Client: A phenylalanine sits among the polar side chains of this site's strands. The target is a PepSY domain-containing protein from Clostridium, and the binder is a nanobody.

Target sequence: MKKSTSYQDKKDNIFIQENSLKKFQITQKSIESYLNENKSLLCNTNNLGNFKIVSIRKDTLGYTKIKAVQTINNIPIRGSELIVHLNEDGTIKNIIGSINKCFKPYDKTIQKNITQDEAIYIAKKQFNYTFLQKPPKIIEQFIIKNGLPFLIYSVTIYYTEPEAGNWDVLINSSTGKVIANIDNIKYD

Starting nanobody: QVQLVESGGGSVQPGGSLRLSCVVSGYGYTTNYVGWFRQVPGKGLEWVSGINSDDGNTYYADSVKGRFTISQDNAKNTVYLQMNSLKPEDTAMYYCAALARDYVTEHLDEYWGKGTQVTVSS

Backbone model:
């Protein structure tokens, strides 16, 4: 089994049971507003960014399950997610998840010196393959390291020859340094 | 691909005890949290207890504090719920659920068992 090198701060597990009887309309806007207006339920110390809902689903046991991601300037922090369970009457049953509680504000003066095309080029050079099965997918994310936010590109590289490879390549958007190659193929 | 299997349910008289087990299995995931929920027929699902896999902190609903104890045995990938001083209102289908992270993609998801029945007849 391949194990990725640690490239970001450990996240804090969150559990909150809402004790008040609040009724929420099951809409993205109302739950998003709740999370962002009530950050003290999650952490009451440092910059926590904002939360954005990415899915709403009804689970097999009758809970509405809402997944939210932690963001800085509407850009997701990699792996920082919450699940909000709602009762049928719209009240919050609990909030569980894993997020970064304590980080410094992102310095808006930091330049994105690496273009998306340059990041894709860097990612392609990490591996030996005959042909890519799909064009590389690229997204922007934050990671938190030593309490500091870093804006990165995550470039997905997928090929099947000469052997299968499915990778996310994490690249610092200011320096172009490859932070990690994340192997998306799960092994026994 | 995370699977949860509950066991240990049954019938008991008020004041009795039962110990529920939840065996958690799967490759390529790390478990962040395991919790117990219960459902009385015709009513909604109620959270009962949970344990944070990282720090071992335990949490309890007010209705079970002092009577129920959650614990884990990491060597056996098993979470237990020791239920003492059982009351008729504890009668329910008990489910375990795990919040687990794919340690490669780092996405979180929630997995549920099929449940085990607990009946406390007066």
């Amino acid at each position: 089994m391949k194990k990725s090198t640690s490239y970001q701060d450990k996240k804090d597990n969150i559990f909150i049971q809402e004790n008040s009887l609040k009724k929420f309309q099951i809409t993205q806007k109302s739950i998003e507003s709740y999370l962002n207006e009530n950050k003290s339920l999650l952490c009451n110390t440092n910059n926590l960014g904002n939360f954005k809902i990415v899915s709403i689903r009804k689970d097999t046991l009758g809970y509405t399950k809402i997944k939210a991601v932690q963001t800085i300037n509407n850009i997701p922090i990699r792996g920082s997610e919450l699940i909000v369970h709602l009762n049928e009457d719209g009240t919050i049953k609990n909030i569980i998840g894993s997020i970064n509680k304590c980080f410094k504000p992102y310095d808006k003066t930091i330049q994105k010196n690496i273009t998306q095309d340059e990041a894709i080029y860097i990612a392609k050079k990490q591996f030996n393959y005959t042909f890519l099965q799909k064009p590389p997918k690229i997204i922007e994310q934050f990671i938190i390291k030593n309490g500091l936010p870093f804006l990165i590109y995550s470039v997905t590289i997928y090929y099947t020859e000469p052997e299968a490879g499915n990778w996310d390549v994490l690249i610092n958007s200011s320096t172009g340094k490859v932070i990690a190659n994340i192997d998306n193929i799960k092994y026994d | 691909q995370v699977q949860l299997v509950e066991s240990g349910g049954g019938s008991v008289q008020p004041g009795g005890s039962l110990r529920l087990s939840c065996v958690v299995s799967g490759y390529g995931y790390t478990t962040n949290y395991v919790g117990w929920f219960r459902q009385v027929p015709g009513k909604g699902l109620e959270w009962v207890s949970g344990i944070n896999s990282d720090d071992g902190n335990t949490y309890y609903a007010d209705s079970v504090k002092g009577r129920f104890t959650i614990s884990q045995d990491n060597a056996k990938n098993t979470v237990y719920l020791q239920m003492n001083s059982l009351k008729p209102e504890d009668t329910a289908m008990y489910y375990c659920a795990a919040l687990a992270r794919d340690y490669v993609t780092e996405h979180l998801d929630e997995y549920w068992g099929k449940g085990t029945q607990v009946t406390v007849s007066s």

Consultant: That is target F15, which the nanobody's Y33, W47 and Y59 lie against. Numbering runs sequentially along each chain, without an antibody scheme. Every structure and binding outcome here is computed, not measured.

Client: What does Y to T at binder position 27 do?

Consultant: It is predicted to diminish binding. Y27, in CDR1, only grazes target D188, and the variant cannot be placed reliably, so the contacts offer little explanation.

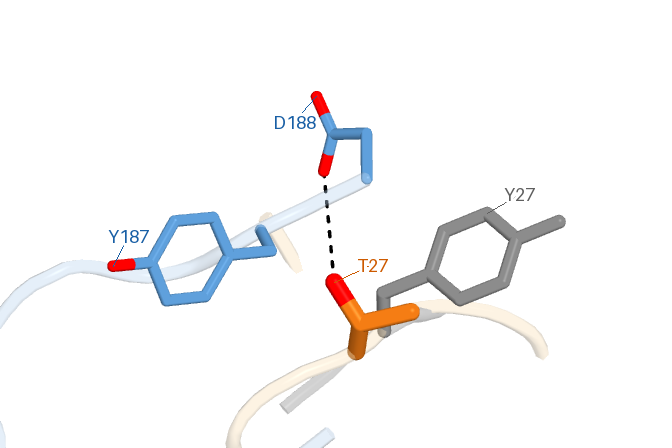
Y to T at position 27, with the old side chain gray, the new one orange and target Y187 and D188 blue. In every panel, a dashed line is a polar contact in that particular model; the text goes by what most predictions agree on, which may be fewer bonds.

Client: And E to A at 106, in CDR3?

Consultant: Predicted binding diminishes sharply. E106 hydrogen-bonds to target Y7 and Q8 and forms a salt bridge with R78. A methyl side chain can do neither, which may be why no dependable pose emerges.

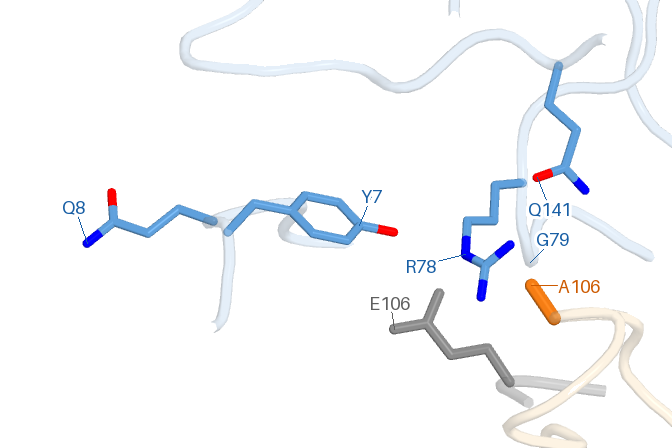
E to A at position 106, near target Y7, Q8 and R78.

Client: What about Y to F at 33 with L to I at 99?

Consultant: The pair is predicted to boost binding and becomes the incumbent. Without its hydroxyl, the CDR1 ring extends its packing from target F15 to N13, I14 and I96. In CDR3, I99 meets target I83 and I96 as leucine did. This variant alone cannot divide the credit.

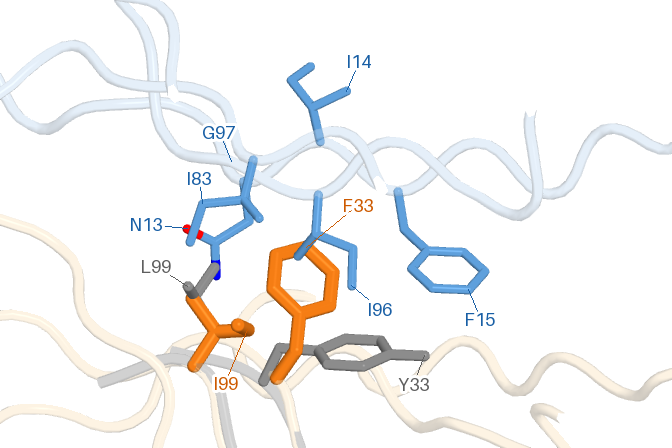
Y to F at position 33 and L to I at 99, with target F15, I83 and I96.

Client: Suppose F to Y at 33 comes with Y to N at 103?

Consultant: Expect greatly diminished binding. Y33 loses target N13 and I14, and binder N32 and N52 lose hydrogen bonds to N13. Neither residue at 103 touches the target steadily, though an effect on CDR3's shape remains possible.

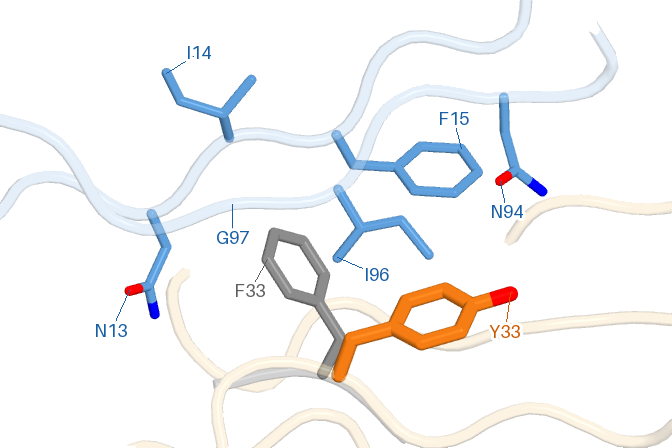
F to Y at position 33, beside target N13, I14 and F15.

Client: How does E to A at 106 fare on this incumbent?

Consultant: Again, it is predicted to diminish binding severely. Alanine removes the carboxylate that bonds to target Y7 and Q8, and the binder's placement becomes uncertain.

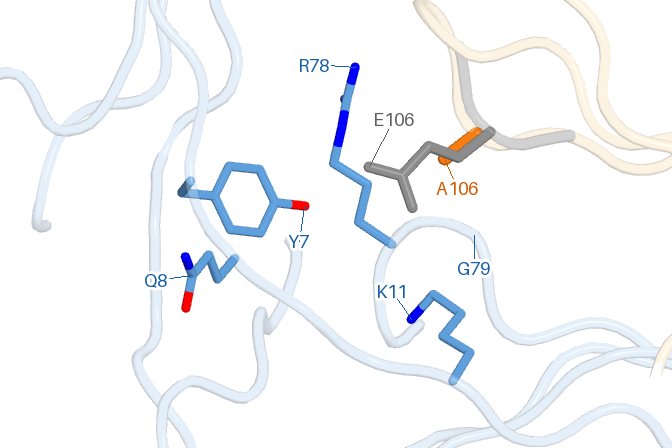
E to A at position 106, with target Y7, Q8 and K11.

Client: And V to A at 104?

Consultant: This mutation boosts predicted binding and is carried forward. Valine rests against target I182 and N184, whereas alanine makes a backbone hydrogen bond to target R78. The smaller residue may let CDR3 settle more comfortably in this design.

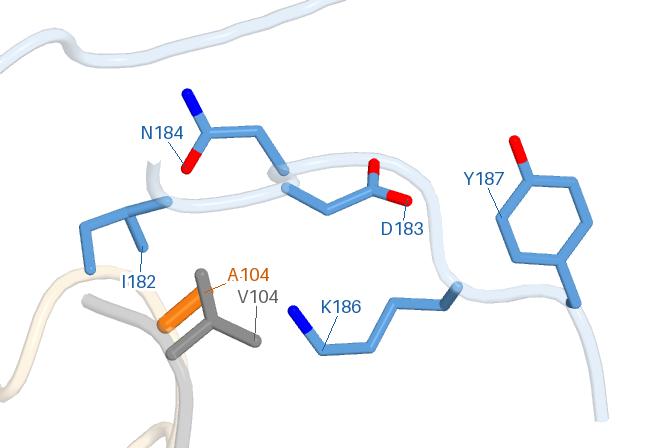
V to A at position 104, near target I182 and N184.

Client: What of N to H at 32 plus F to Y at 33?

Consultant: Together they greatly diminish modelled binding. H32 still hydrogen-bonds to target N13 and reaches G97, but gives up asparagine's backbone bond and packing with N13. Y33 again loses target N13 and I14. Either mutation could contribute.

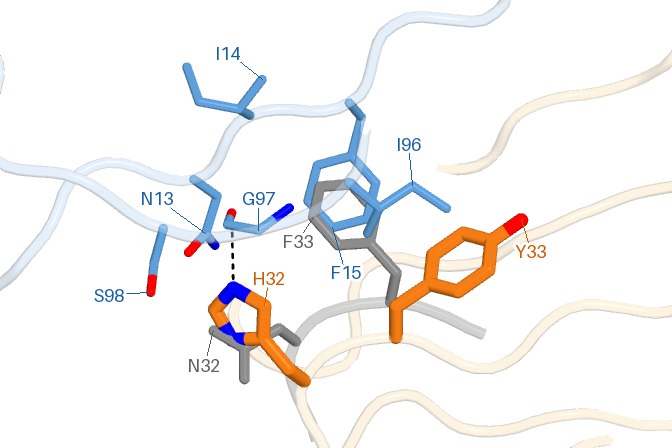
N to H at position 32 and F to Y at 33, with target N13, F15 and G97.

Client: And F to Y at 33 alone?

Consultant: That is enough to diminish predicted binding steeply. The ring keeps target F15 and I96 but loses N13 and I14, and binder N32 loses its backbone bond to N13. Since only a hydroxyl is added, I infer that a polar tip fits this largely hydrophobic patch poorly.

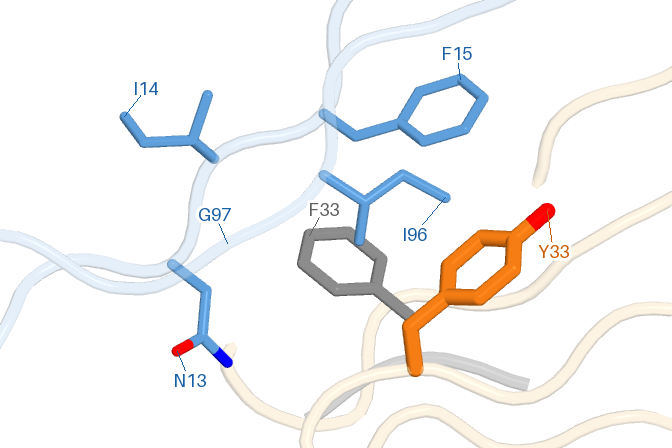
F to Y at position 33, among target N13, I14, F15 and I96.

Client: How about E to W at 106?

Consultant: Binding is predicted to diminish greatly, with no trustworthy pose. Tryptophan fares poorly as alanine does, suggesting that bulk cannot replace glutamate's charge and its hydrogen bonds to target Y7 and Q8.

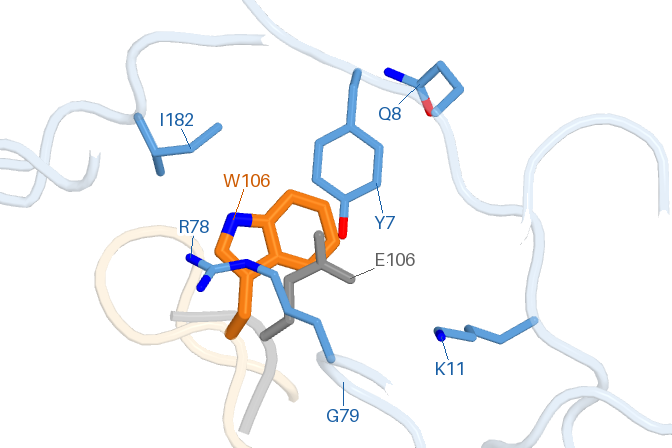
E to W at position 106, near target Y7, Q8 and R78.

Client: What does F to M at 33 give?

Consultant: Much diminished binding, by prediction. The pose is too uncertain to read, but a flexible chain probably cannot reproduce the flat ring's fit against target N13, I14, F15 and I96. Hydrophobicity alone seems insufficient.

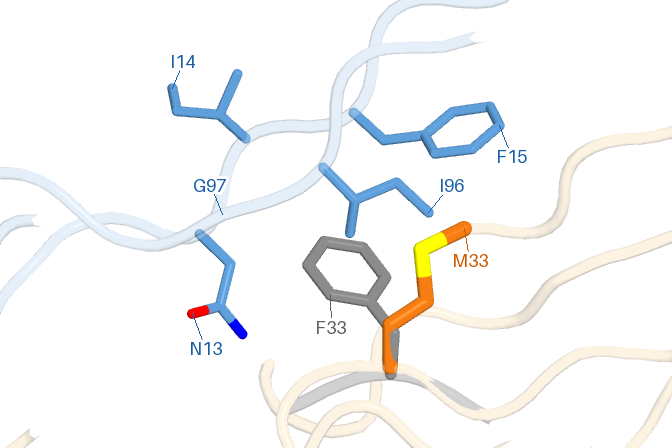
F to M at position 33, with the variant overlaid on the earlier pose beside target F15 and I96.

Client: And N to I at 32 with A to Y at 104?

Consultant: This variant is predicted to diminish binding. I32 touches target N13 and G97 but lacks asparagine's hydrogen bonds. Y104 loses the backbone bond to target R78 and merely brushes that residue and I182 through N184. Both positions give up polar contacts, so neither can be singled out.

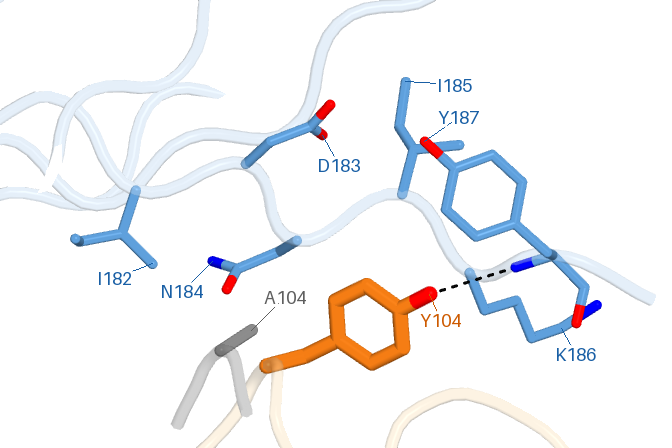
A to Y at position 104, beside target I182, D183 and N184.

Client: What happens with N to F at 52, in CDR2?

Consultant: It is predicted to boost binding, giving a new incumbent. Asparagine's hydrogen bond to target N13 gives way to a ring lying across N13, I14, F15 and I96. Binder D55 gains a hydrogen bond to N13, while N32 and F33 cede contacts there. Broader nonpolar burial plausibly outweighs those losses.

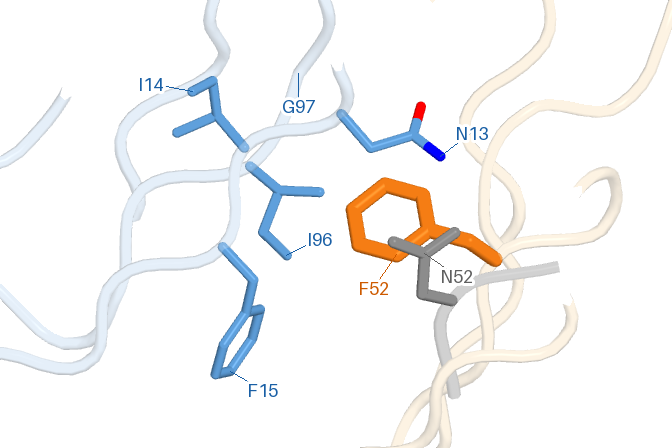
N to F at position 52, with target N13, I14, F15 and I96.

Client: How about G to A at 28 with T to I at 105?

Consultant: Computed binding diminishes greatly. Position 28 skims the target before and after, and I105 loses threonine's faint contact with target R78 and N184. The damage may be indirect: the salt bridge from binder D102 to target K186 disappears, as do hydrogen bonds from N32 to target N13 and A104 to target R78. Either mutation might distort its loop.

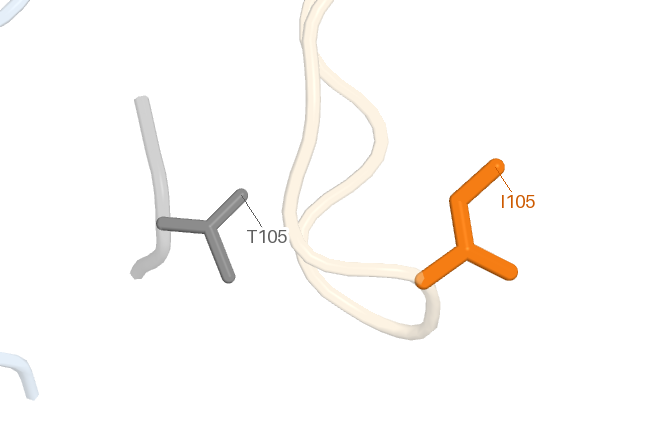
T to I at position 105, with the old binder overlaid on the new pose and no target residue near enough to draw.

Client: And Y to T at 27 with A to V at 104?

Consultant: Predicted binding is essentially unchanged, so the incumbent stays. Y27 by now lies against target Y187 and D188, whereas T27 only grazes K186. V104 adds packing with target D168 and I182 and retains the backbone bond to R78, so that bond does not require alanine. Gains and losses may cancel.

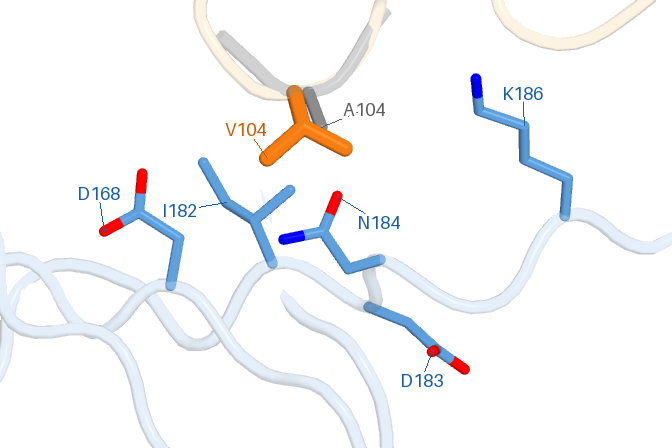
A to V at position 104, near target D168, I182 and N184.

Client: What about L to T at 108?

Consultant: It is expected to diminish binding substantially. The CDR3 backbone still bonds to target K67 and E81, and threonine adds a hydrogen bond to E81, but leucine's packing against E81 and G97 is gone. Binder R101 also loses its bond to target S98. An extra polar contact apparently cannot replace that nonpolar bulk.

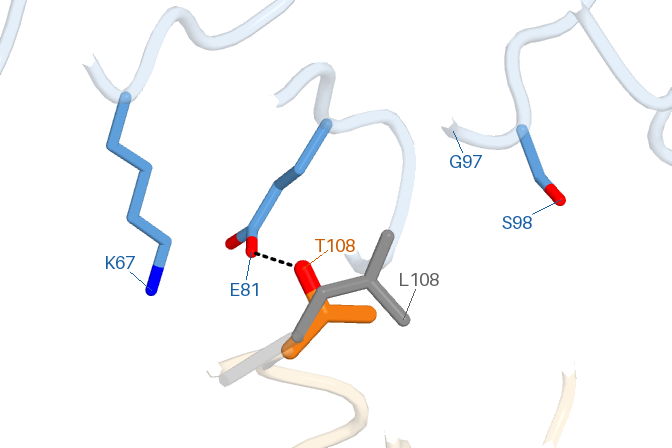
L to T at position 108, with target K67, E81 and G97.

Client: And H to Y at 107?

Consultant: The prediction is for greatly diminished binding. Histidine both touches and hydrogen-bonds to target E81, while tyrosine leans on K67 instead. Neighboring binder E106 loses its bond to target Y7 and its packing with R78, suggesting that the larger ring displaces this stretch of CDR3.

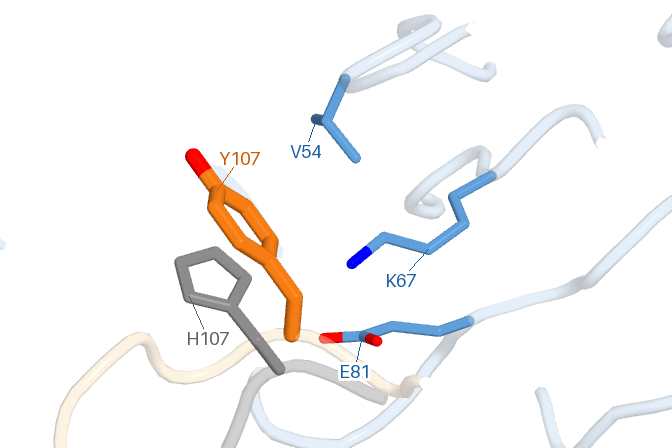
H to Y at position 107, with the old binder overlaid on the new pose near target K67 and E81.

Client: Which design comes out best overall?

Consultant: The one combining Y to F at 33, N to F at 52, L to I at 99 and V to A at 104. Together these are predicted to boost binding greatly over the start, with a confidently modelled interface.

Final nanobody: QVQLVESGGGSVQPGGSLRLSCVVSGYGYTTNFVGWFRQVPGKGLEWVSGIFSDDGNTYYADSVKGRFTISQDNAKNTVYLQMNSLKPEDTAMYYCAAIARDYATEHLDEYWGKGTQVTVSS

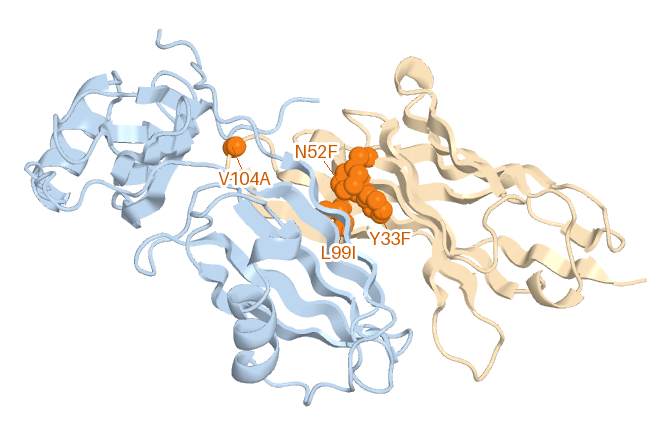
The whole final complex, with the target pale blue, the binder pale orange and side chains that differ from the start as orange spheres.

Client: So what does this target want from a binder?

Consultant: The predictions favor phenylalanines at binder positions 33 and 52 covering target F15 and I96, with N32, D54 and D55 hydrogen-bonding to nearby target N13. In CDR3, they favor glutamate at 106 facing target Y7 and R78, histidine at 107 for target E81, and leucine at 108 against target E81 and G97. Alanine suits 104, although valine is tolerated in one combination. I99 supplies nonpolar packing, but its advantage over leucine is never isolated.

They argue against tyrosine or methionine at 33, removing the carboxylate at 106, tyrosine at 107, and a short polar residue like threonine at 108. Even peripheral positions such as 27, 28 and 105 deserve caution, since little contact does not guarantee freedom to mutate.